# Mutating an antibody Fv against a Marinoscillum acyl carrier protein

The target is an acyl carrier protein from Marinoscillum sp.: MITTAEIESLIKEMISKETGIRLTDMSSQSSFHQLGLDSVNSLFLLGDLEDALNLDIDPLSLYDNPTIESFSAYINDLQNARI

The starting binder is an antibody Fv: VH: QVQLPESGPRLVKPSETLSLTCSVSGESISRGRTKWTWIRQHPGKGLEWIGNIKSSGRTKYSPSLKTRLTISIDTSKNQFYLRLNSATAADTAVYYCARRALIYHPDTGRRTVEAVWGQGTTVTVSS VL: DIVMTQSPLSLPVTPGEPASISCRSSQSLYVINGINLLDWYLQKPGQSPQLLIYLASHRASGVPDRFSGSGSGTYFTLKISRVEAEDVGVYYCMQLLRTPPTFGQGTKVEIK

Predicted complex (target, then binder):
Amino acid sequence: MITTAEIESLIKEMISKETGIRLTDMSSQSSFHQLGLDSVNSLFLLGDLEDALNLDIDPLSLYDNPTIESFSAYINDLQNARI
Amino acid sequence: QVQLPESGPRLVKPSETLSLTCSVSGESISRGRTKWTWIRQHPGKGLEWIGNIKSSGRTKYSPSLKTRLTISIDTSKNQFYLRLNSATAADTAVYYCARRALIYHPDTGRRTVEAVWGQGTTVTVSS
Amino acid sequence: DIVMTQSPLSLPVTPGEPASISCRSSQSLYVINGINLLDWYLQKPGQSPQLLIYLASHRASGVPDRFSGSGSGTYFTLKISRVEAEDVGVYYCMQLLRTPPTFGQGTKVEIK
């Protein structure tokens, strides 16, 4: 299991790899919409997180948790089986 | 180039276990971003999703079949399997294995969803 | 389970004419950033299904541009701008938002 801060770093790295956006241009309060994730890039993010963390991630969780920080907190809760 | 032939007994007696193998060729079953899937088609009817497995061994099952259903994977044989216990006539169908994957194309930088289905195998549950 | 309802169930066509198939879901399939978790498949006679459209509007590799998908939320459309004889078969929509993924009943397209 990894911390919420580690999950945020992982998500930022994955987005940077997928889009080319620099890590310095992202904050925990950045939204996936503001970062310009399209439908296919969003699927890649979810797939990469599921594989890296061995989780099932509800695709609607991006809607409910649209920022890096809110989504990372949700993923941390999911790891803890609290959802 | 990816091919997914299904194999296994074509006749199963009621109450026995329906067992099928999907043999994957043209790529490694250990590939990430891939769901290795079983789907069936009942005679003269539409399609029904059964379940899937990732190379990690993580599964999802149709709730209607879950209590009878096991999907497993053997990465050393490049195969995944369907096991459906307590077969009834309602399990008579054409069974497909399929793979839906997220594909990155390094030559163009494009990202796509791709699906490949096996040829299908008919399984009849009858005494 | 999310129920997928296709219309029409049978669609006789003349080659060269446009065709349109609709698919309605019992729940919204919209996620975020234009994502609708809906695929379209074609099962040609005697063949396995093949992917035509993913995420409601993206054509799969090798699919001719006469096929297009559109829609969002609960209502989706597959259009064929000019039907060819090779387009006959059964078309299915499939939702991938909730387990179990579910298919529409199918629309049989055939030459009249």

The site is largely helical. It combines hydrophobic residues (V40, L43, F44, P59, L60) with acidic ones (E18, D38, D48, E50, D51, D56, D58).

All structures and binding effects here are computed, not measured. Numbering is sequential along each chain and follows no antibody scheme. Binder residues are marked heavy-chain or light-chain, and unmarked residues belong to the target. Each mutant is compared with the parent, the best design so far, and only improvements are carried forward.

## Heavy-chain R33→I

In CDR-H1, this arginine forms salt bridges with E18 and D48, lies against F44 and hydrogen-bonds to D51 through its backbone. Applied to this binder, isoleucine is predicted to be severely detrimental to binding. Its position cannot be modelled reliably, but an uncharged side chain cannot form salt bridges, which probably contributes.

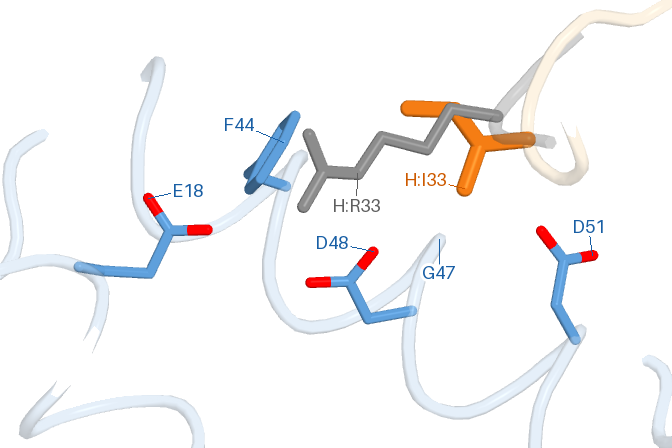
Heavy-chain R33→I, with the old side chain in gray, the new one in orange, and target E18, F44, D48 and D51 in blue. These views use one predicted model apiece and draw its polar contacts as dashes; a bond that most other predictions lack is treated as absent in the text.

## Heavy-chain S56→T

This CDR-H2 serine only grazes N54. The model suggests that threonine leaves affinity about where it was. It brushes D51 and N54, while light-chain N33 loses its packing against L37. An extra methyl group seems to matter little at so marginal a contact.

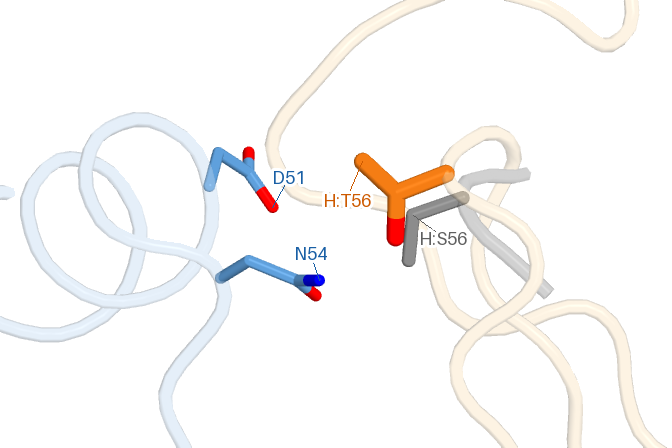
Heavy-chain S56→T beside target D51 and N54.

## Light-chain G34→I

This CDR-L1 glycine makes faint contact with S39. Swapping in isoleucine is expected to weaken binding. The new side chain rests against D38, but light-chain N33 loses its hold on L37, and heavy-chain R33 loses its salt bridge to E18. Glycine permits backbone shapes that branched residues resist, so the replacement may disturb the loop.

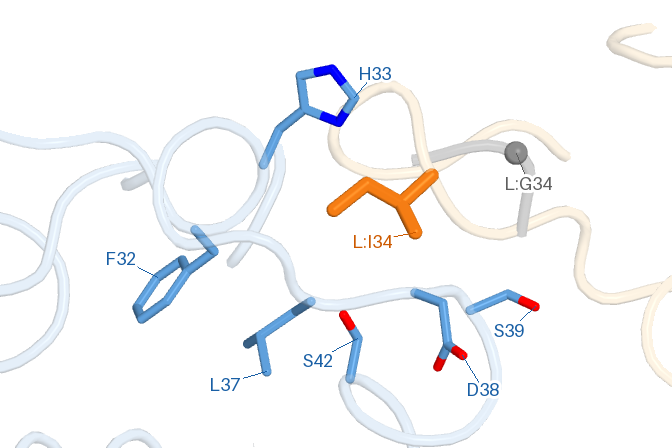
Light-chain G34→I with target L37, D38 and S39.

## Heavy-chain R58→Q

This CDR-H2 arginine lies along N54, L55 and D56, hydrogen-bonding to the N54 backbone and pairing with the charge of D56. Set against the parent, the glutamine mutant shows inferior predicted binding. Its placement is uncertain, though losing the positive charge beside D56 is a plausible cause.

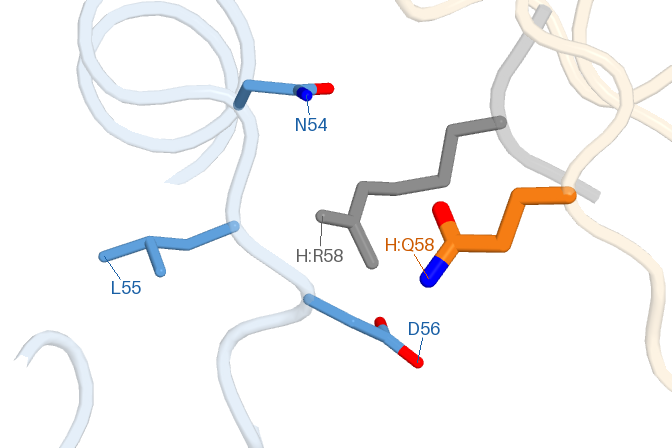
Heavy-chain R58→Q with target N54, L55 and D56.

## Heavy-chain L102→E

This CDR-H3 leucine sits against L43 and F44. For glutamate, the computed call is worse binding. Contact with F44 survives, but that with L43 does not. Light-chain N33 and I35 gain some packing, while the former releases L37 and heavy-chain R33 loses its bridge to E18. Placing a carboxylate against hydrophobic side chains probably strips away water without supplying a polar partner.

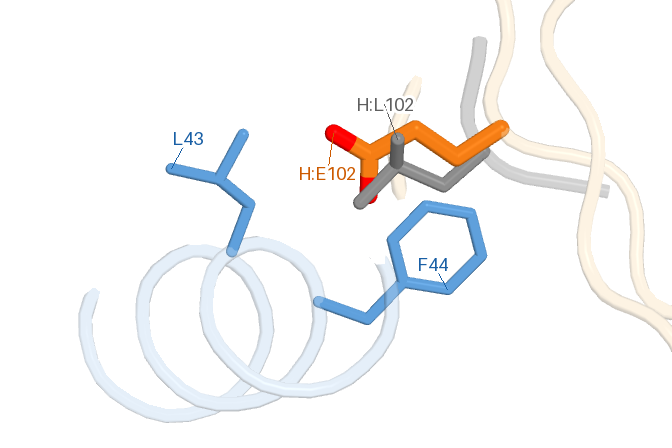
Heavy-chain L102→E beside target L43 and F44.

## Heavy-chain Y104→V

Despite its size, this CDR-H3 tyrosine only skims F44. Valine is predicted to benefit binding, and the mutant becomes the parent. Valine packs against F44 and light-chain H58 reaches V40, although heavy-chain R111 loses its salt bridge to E18. A compact, branched side chain appears to fit here better than the ring.

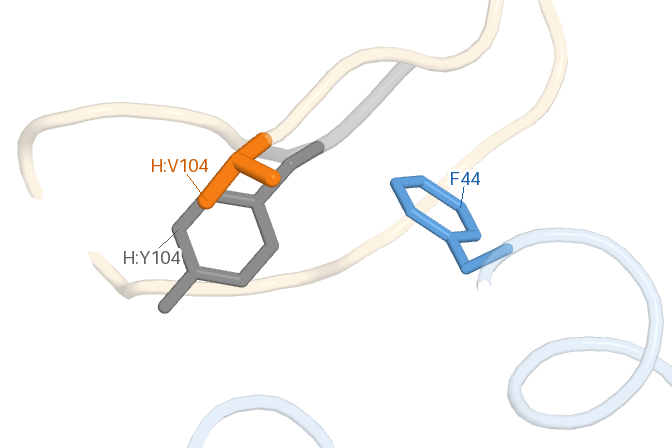
Heavy-chain Y104→V beside target F44.

## Light-chain L55→V

This CDR-L2 leucine contacts S39, V40 and L43. The model suggests that valine leaves affinity essentially unchanged, so leucine stays. The shorter side chain keeps only L43, while light-chain R98 gains contact with L60. The changes may offset each other, or the lost contacts may be worth little.

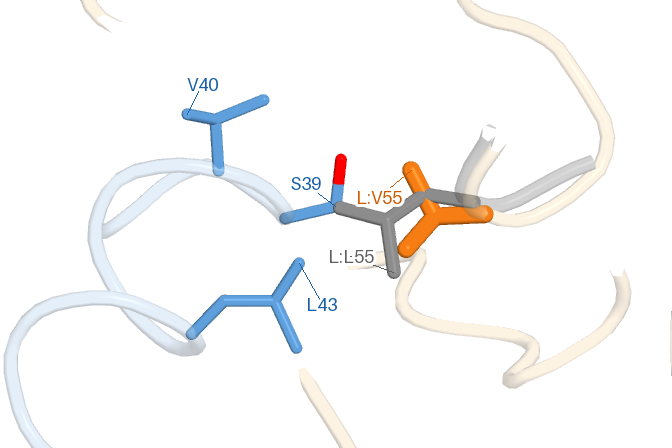
Light-chain L55→V with target S39, V40 and L43.

## Heavy-chain V104→F

The parent's valine rests against F44. Swapping in phenylalanine is expected to give a weaker binder. The ring hardly meets F44, and neither a restored bridge from heavy-chain R111 to E18 nor contact between light-chain N33 and D38 compensates. As with tyrosine, shape seems to count for more than hydrophobic area.

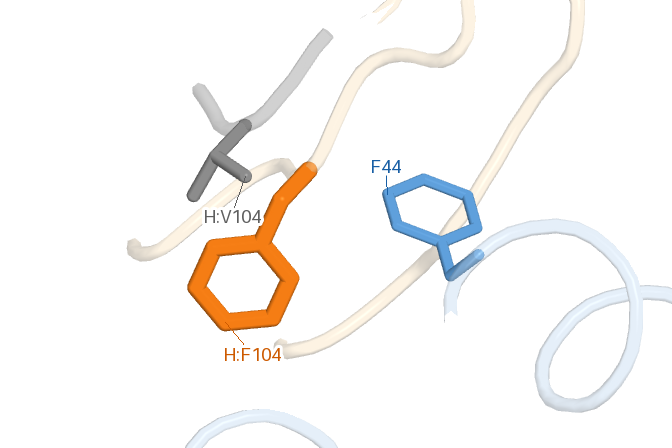
Heavy-chain V104→F beside target F44.

## Heavy-chain G32→L

This CDR-H1 glycine scarcely reaches D51. Set against the parent, the leucine mutant has superior predicted binding and is carried forward. Leucine packs against D51, and heavy-chain R111 trades its hydrogen bond to the E18 backbone for a salt bridge with that residue. The added side chain probably fills unused space, since even an acidic residue offers surface to pack against.

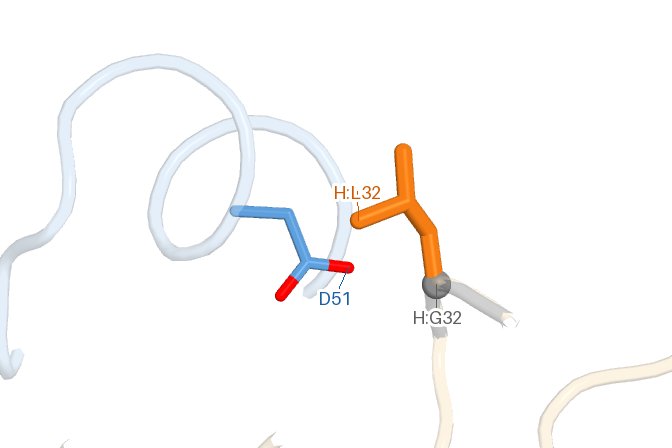
Heavy-chain G32→L beside target D51.

## Heavy-chain I103→L

This CDR-H3 isoleucine lies at the fringe of F44. For leucine, the computed call is no real difference. Its contact with F44 is just as slight, so moving the branch point apparently changes little that the target encounters.

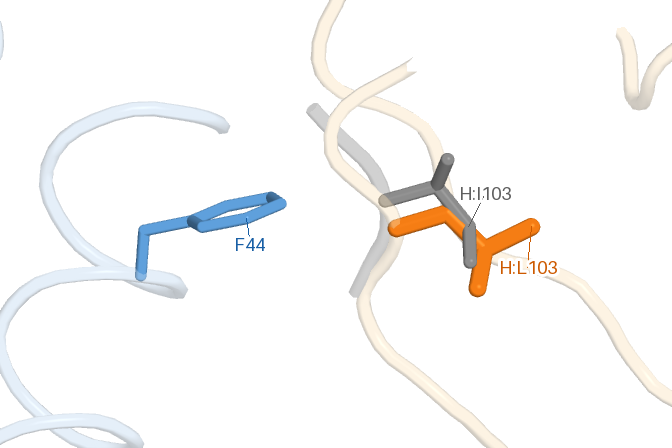
Heavy-chain I103→L beside target F44.

## Heavy-chain R33→G

In the current parent, this arginine contacts F44, bridges to D48 and bonds to D51 through its backbone. Glycine is predicted to be highly detrimental to binding. The backbone bond persists and light-chain N33 gains a hydrogen bond to S42, but the side-chain contacts vanish. Together with the isoleucine result, this suggests that the position needs arginine's reach and charge.

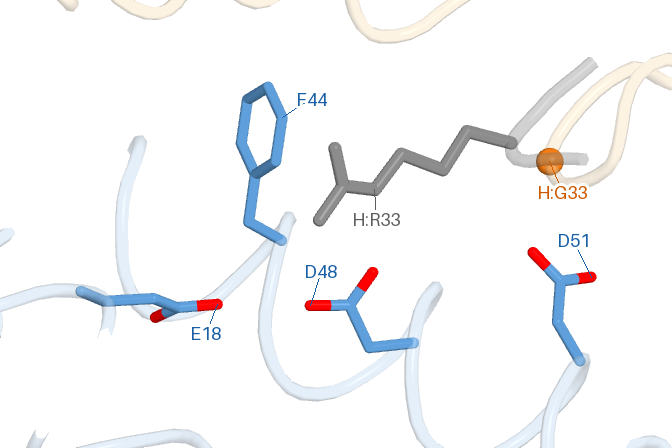
Heavy-chain R33→G with target E18, F44, D48 and D51.

## Heavy-chain V104→M

Here a flexible methionine replaces the valine that packs against F44. The model suggests that affinity ends up lower than before. Methionine only brushes F44, although light-chain N33 gains a hydrogen bond to S42. Tyrosine, phenylalanine and methionine all trail valine, which points to a preference for a short side chain.

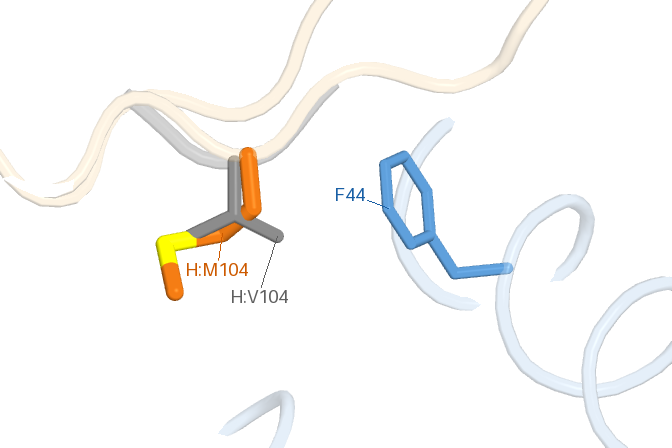
Heavy-chain V104→M beside target F44.

## Light-chain N33→D

This CDR-L1 asparagine lies against L37, hydrogen-bonds to its backbone, and shares a backbone-to-backbone bond with S39. Swapping in aspartate is expected to weaken binding. Only glancing contacts with H33 and S39 remain, and light-chain I35 and L55 also lose packing. Aspartate has a similar shape but cannot donate a side-chain hydrogen bond, which is the likely problem.

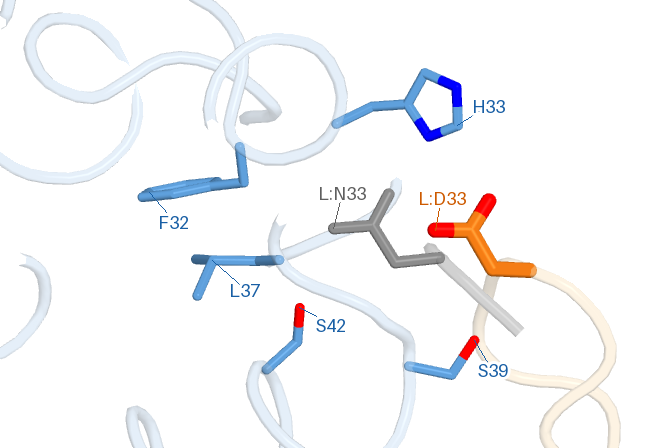
Light-chain N33→D with target H33, L37 and S39.

## Light-chain I35→M

This CDR-L1 isoleucine contacts S39 and S42. Set against the parent, the methionine mutant shows far superior predicted binding and takes its place. Methionine keeps both contacts and extends to L43. Light-chain N33 gains a hydrogen bond to the F32 backbone and light-chain H58 gains one to S39, while heavy-chain R111 loses its bridge to E18. The longer, unbranched side chain may both reach more hydrophobic surface and let its neighbours settle.

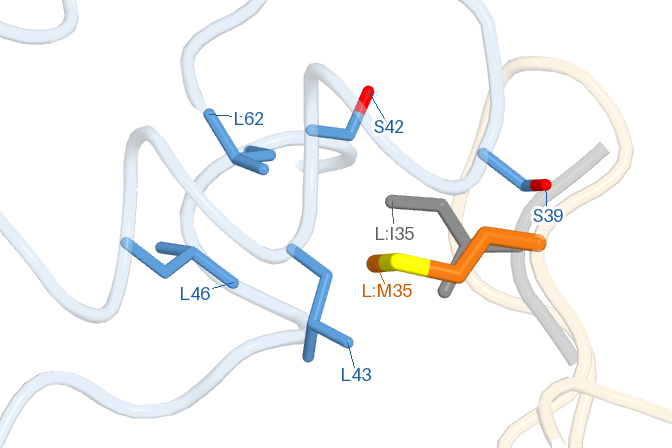
Light-chain I35→M with target S39, S42, L43, L46 and L62.

## Heavy-chain I103→V

The parent's isoleucine still only grazes F44. For valine, the computed call is about equal binding, and isoleucine stays. Valine touches F44 just as lightly, while S39 loses a hydrogen bond to light-chain H58 and gains a backbone one with light-chain N33. This position seems tolerant of similar aliphatic residues.

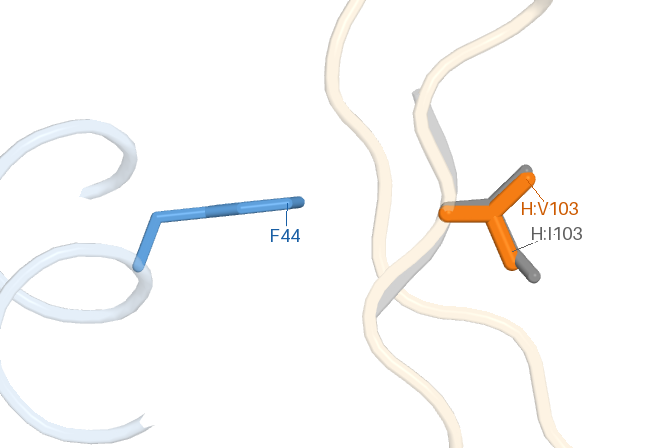
Heavy-chain I103→V beside target F44.

## Light-chain L97→E

This CDR-L3 leucine covers P59 and L60. Applied to this binder, glutamate is predicted to be detrimental to binding. It keeps L60 but loses P59, and contacts elsewhere with N54, Y63 and S39 also go. New salt bridges from heavy-chain K35 to E50 and heavy-chain R111 to E18 do not make up the difference. Once again, a charge probably sits poorly on a nonpolar patch.

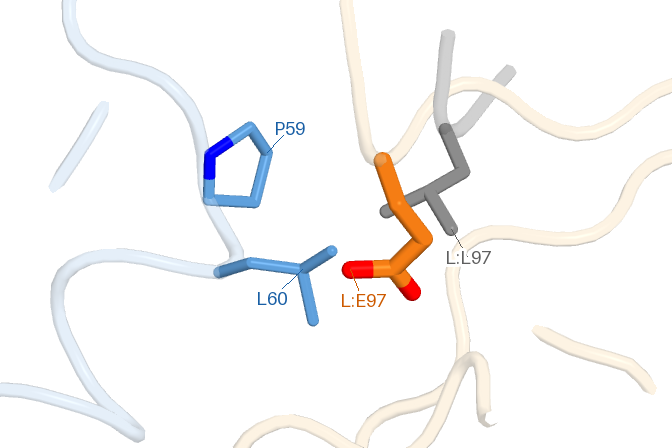
Light-chain L97→E beside target P59 and L60.

## Heavy-chain G32→L + heavy-chain Y104→V + light-chain I35→M

The best design carries these three mutations and is predicted to bind far better than the starting Fv, with a confidently modelled interface.

Its sequence is: VH: QVQLPESGPRLVKPSETLSLTCSVSGESISRLRTKWTWIRQHPGKGLEWIGNIKSSGRTKYSPSLKTRLTISIDTSKNQFYLRLNSATAADTAVYYCARRALIVHPDTGRRTVEAVWGQGTTVTVSS VL: DIVMTQSPLSLPVTPGEPASISCRSSQSLYVINGMNLLDWYLQKPGQSPQLLIYLASHRASGVPDRFSGSGSGTYFTLKISRVEAEDVGVYYCMQLLRTPPTFGQGTKVEIK

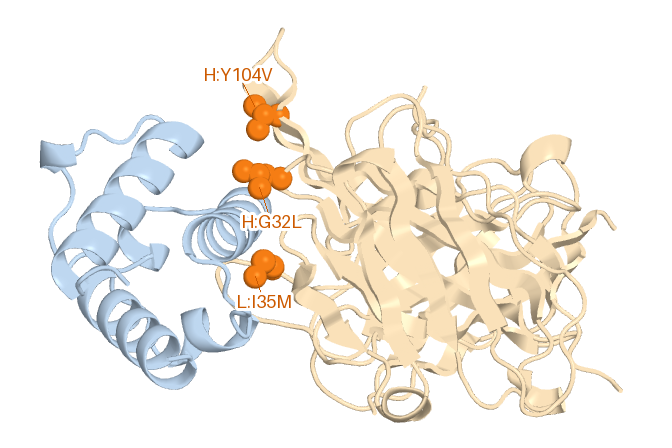
The whole final complex, with the target in pale blue, the binder in pale orange and the mutated side chains as orange spheres.

## What this target wants from a binder

The predictions favor long, positively charged side chains opposite the acidic residues. The clearest case is heavy-chain R33 at D48, followed by heavy-chain R58 at D56. Heavy-chain K54 and light-chain R98 also form salt bridges, but no mutant tests them. The bridge from heavy-chain R111 to E18 comes and goes without tracking the outcome.

On the hydrophobic surface, they favor nonpolar side chains of matching shape: leucine at heavy-chain 102 and light-chain 97, compact valine at heavy-chain 104, and methionine at light-chain 35 to reach L43. They also prefer leucine to glycine at heavy-chain 32, and a hydrogen-bond donor such as asparagine at light-chain 33. Heavy-chain 56, heavy-chain 103 and light-chain 55 accept the conservative mutations tried, without predicted gain.

The predictions argue against removing either tested arginine, adding bulk at heavy-chain 104 or light-chain 34, and placing carboxylates against the hydrophobic patches or the L37 backbone.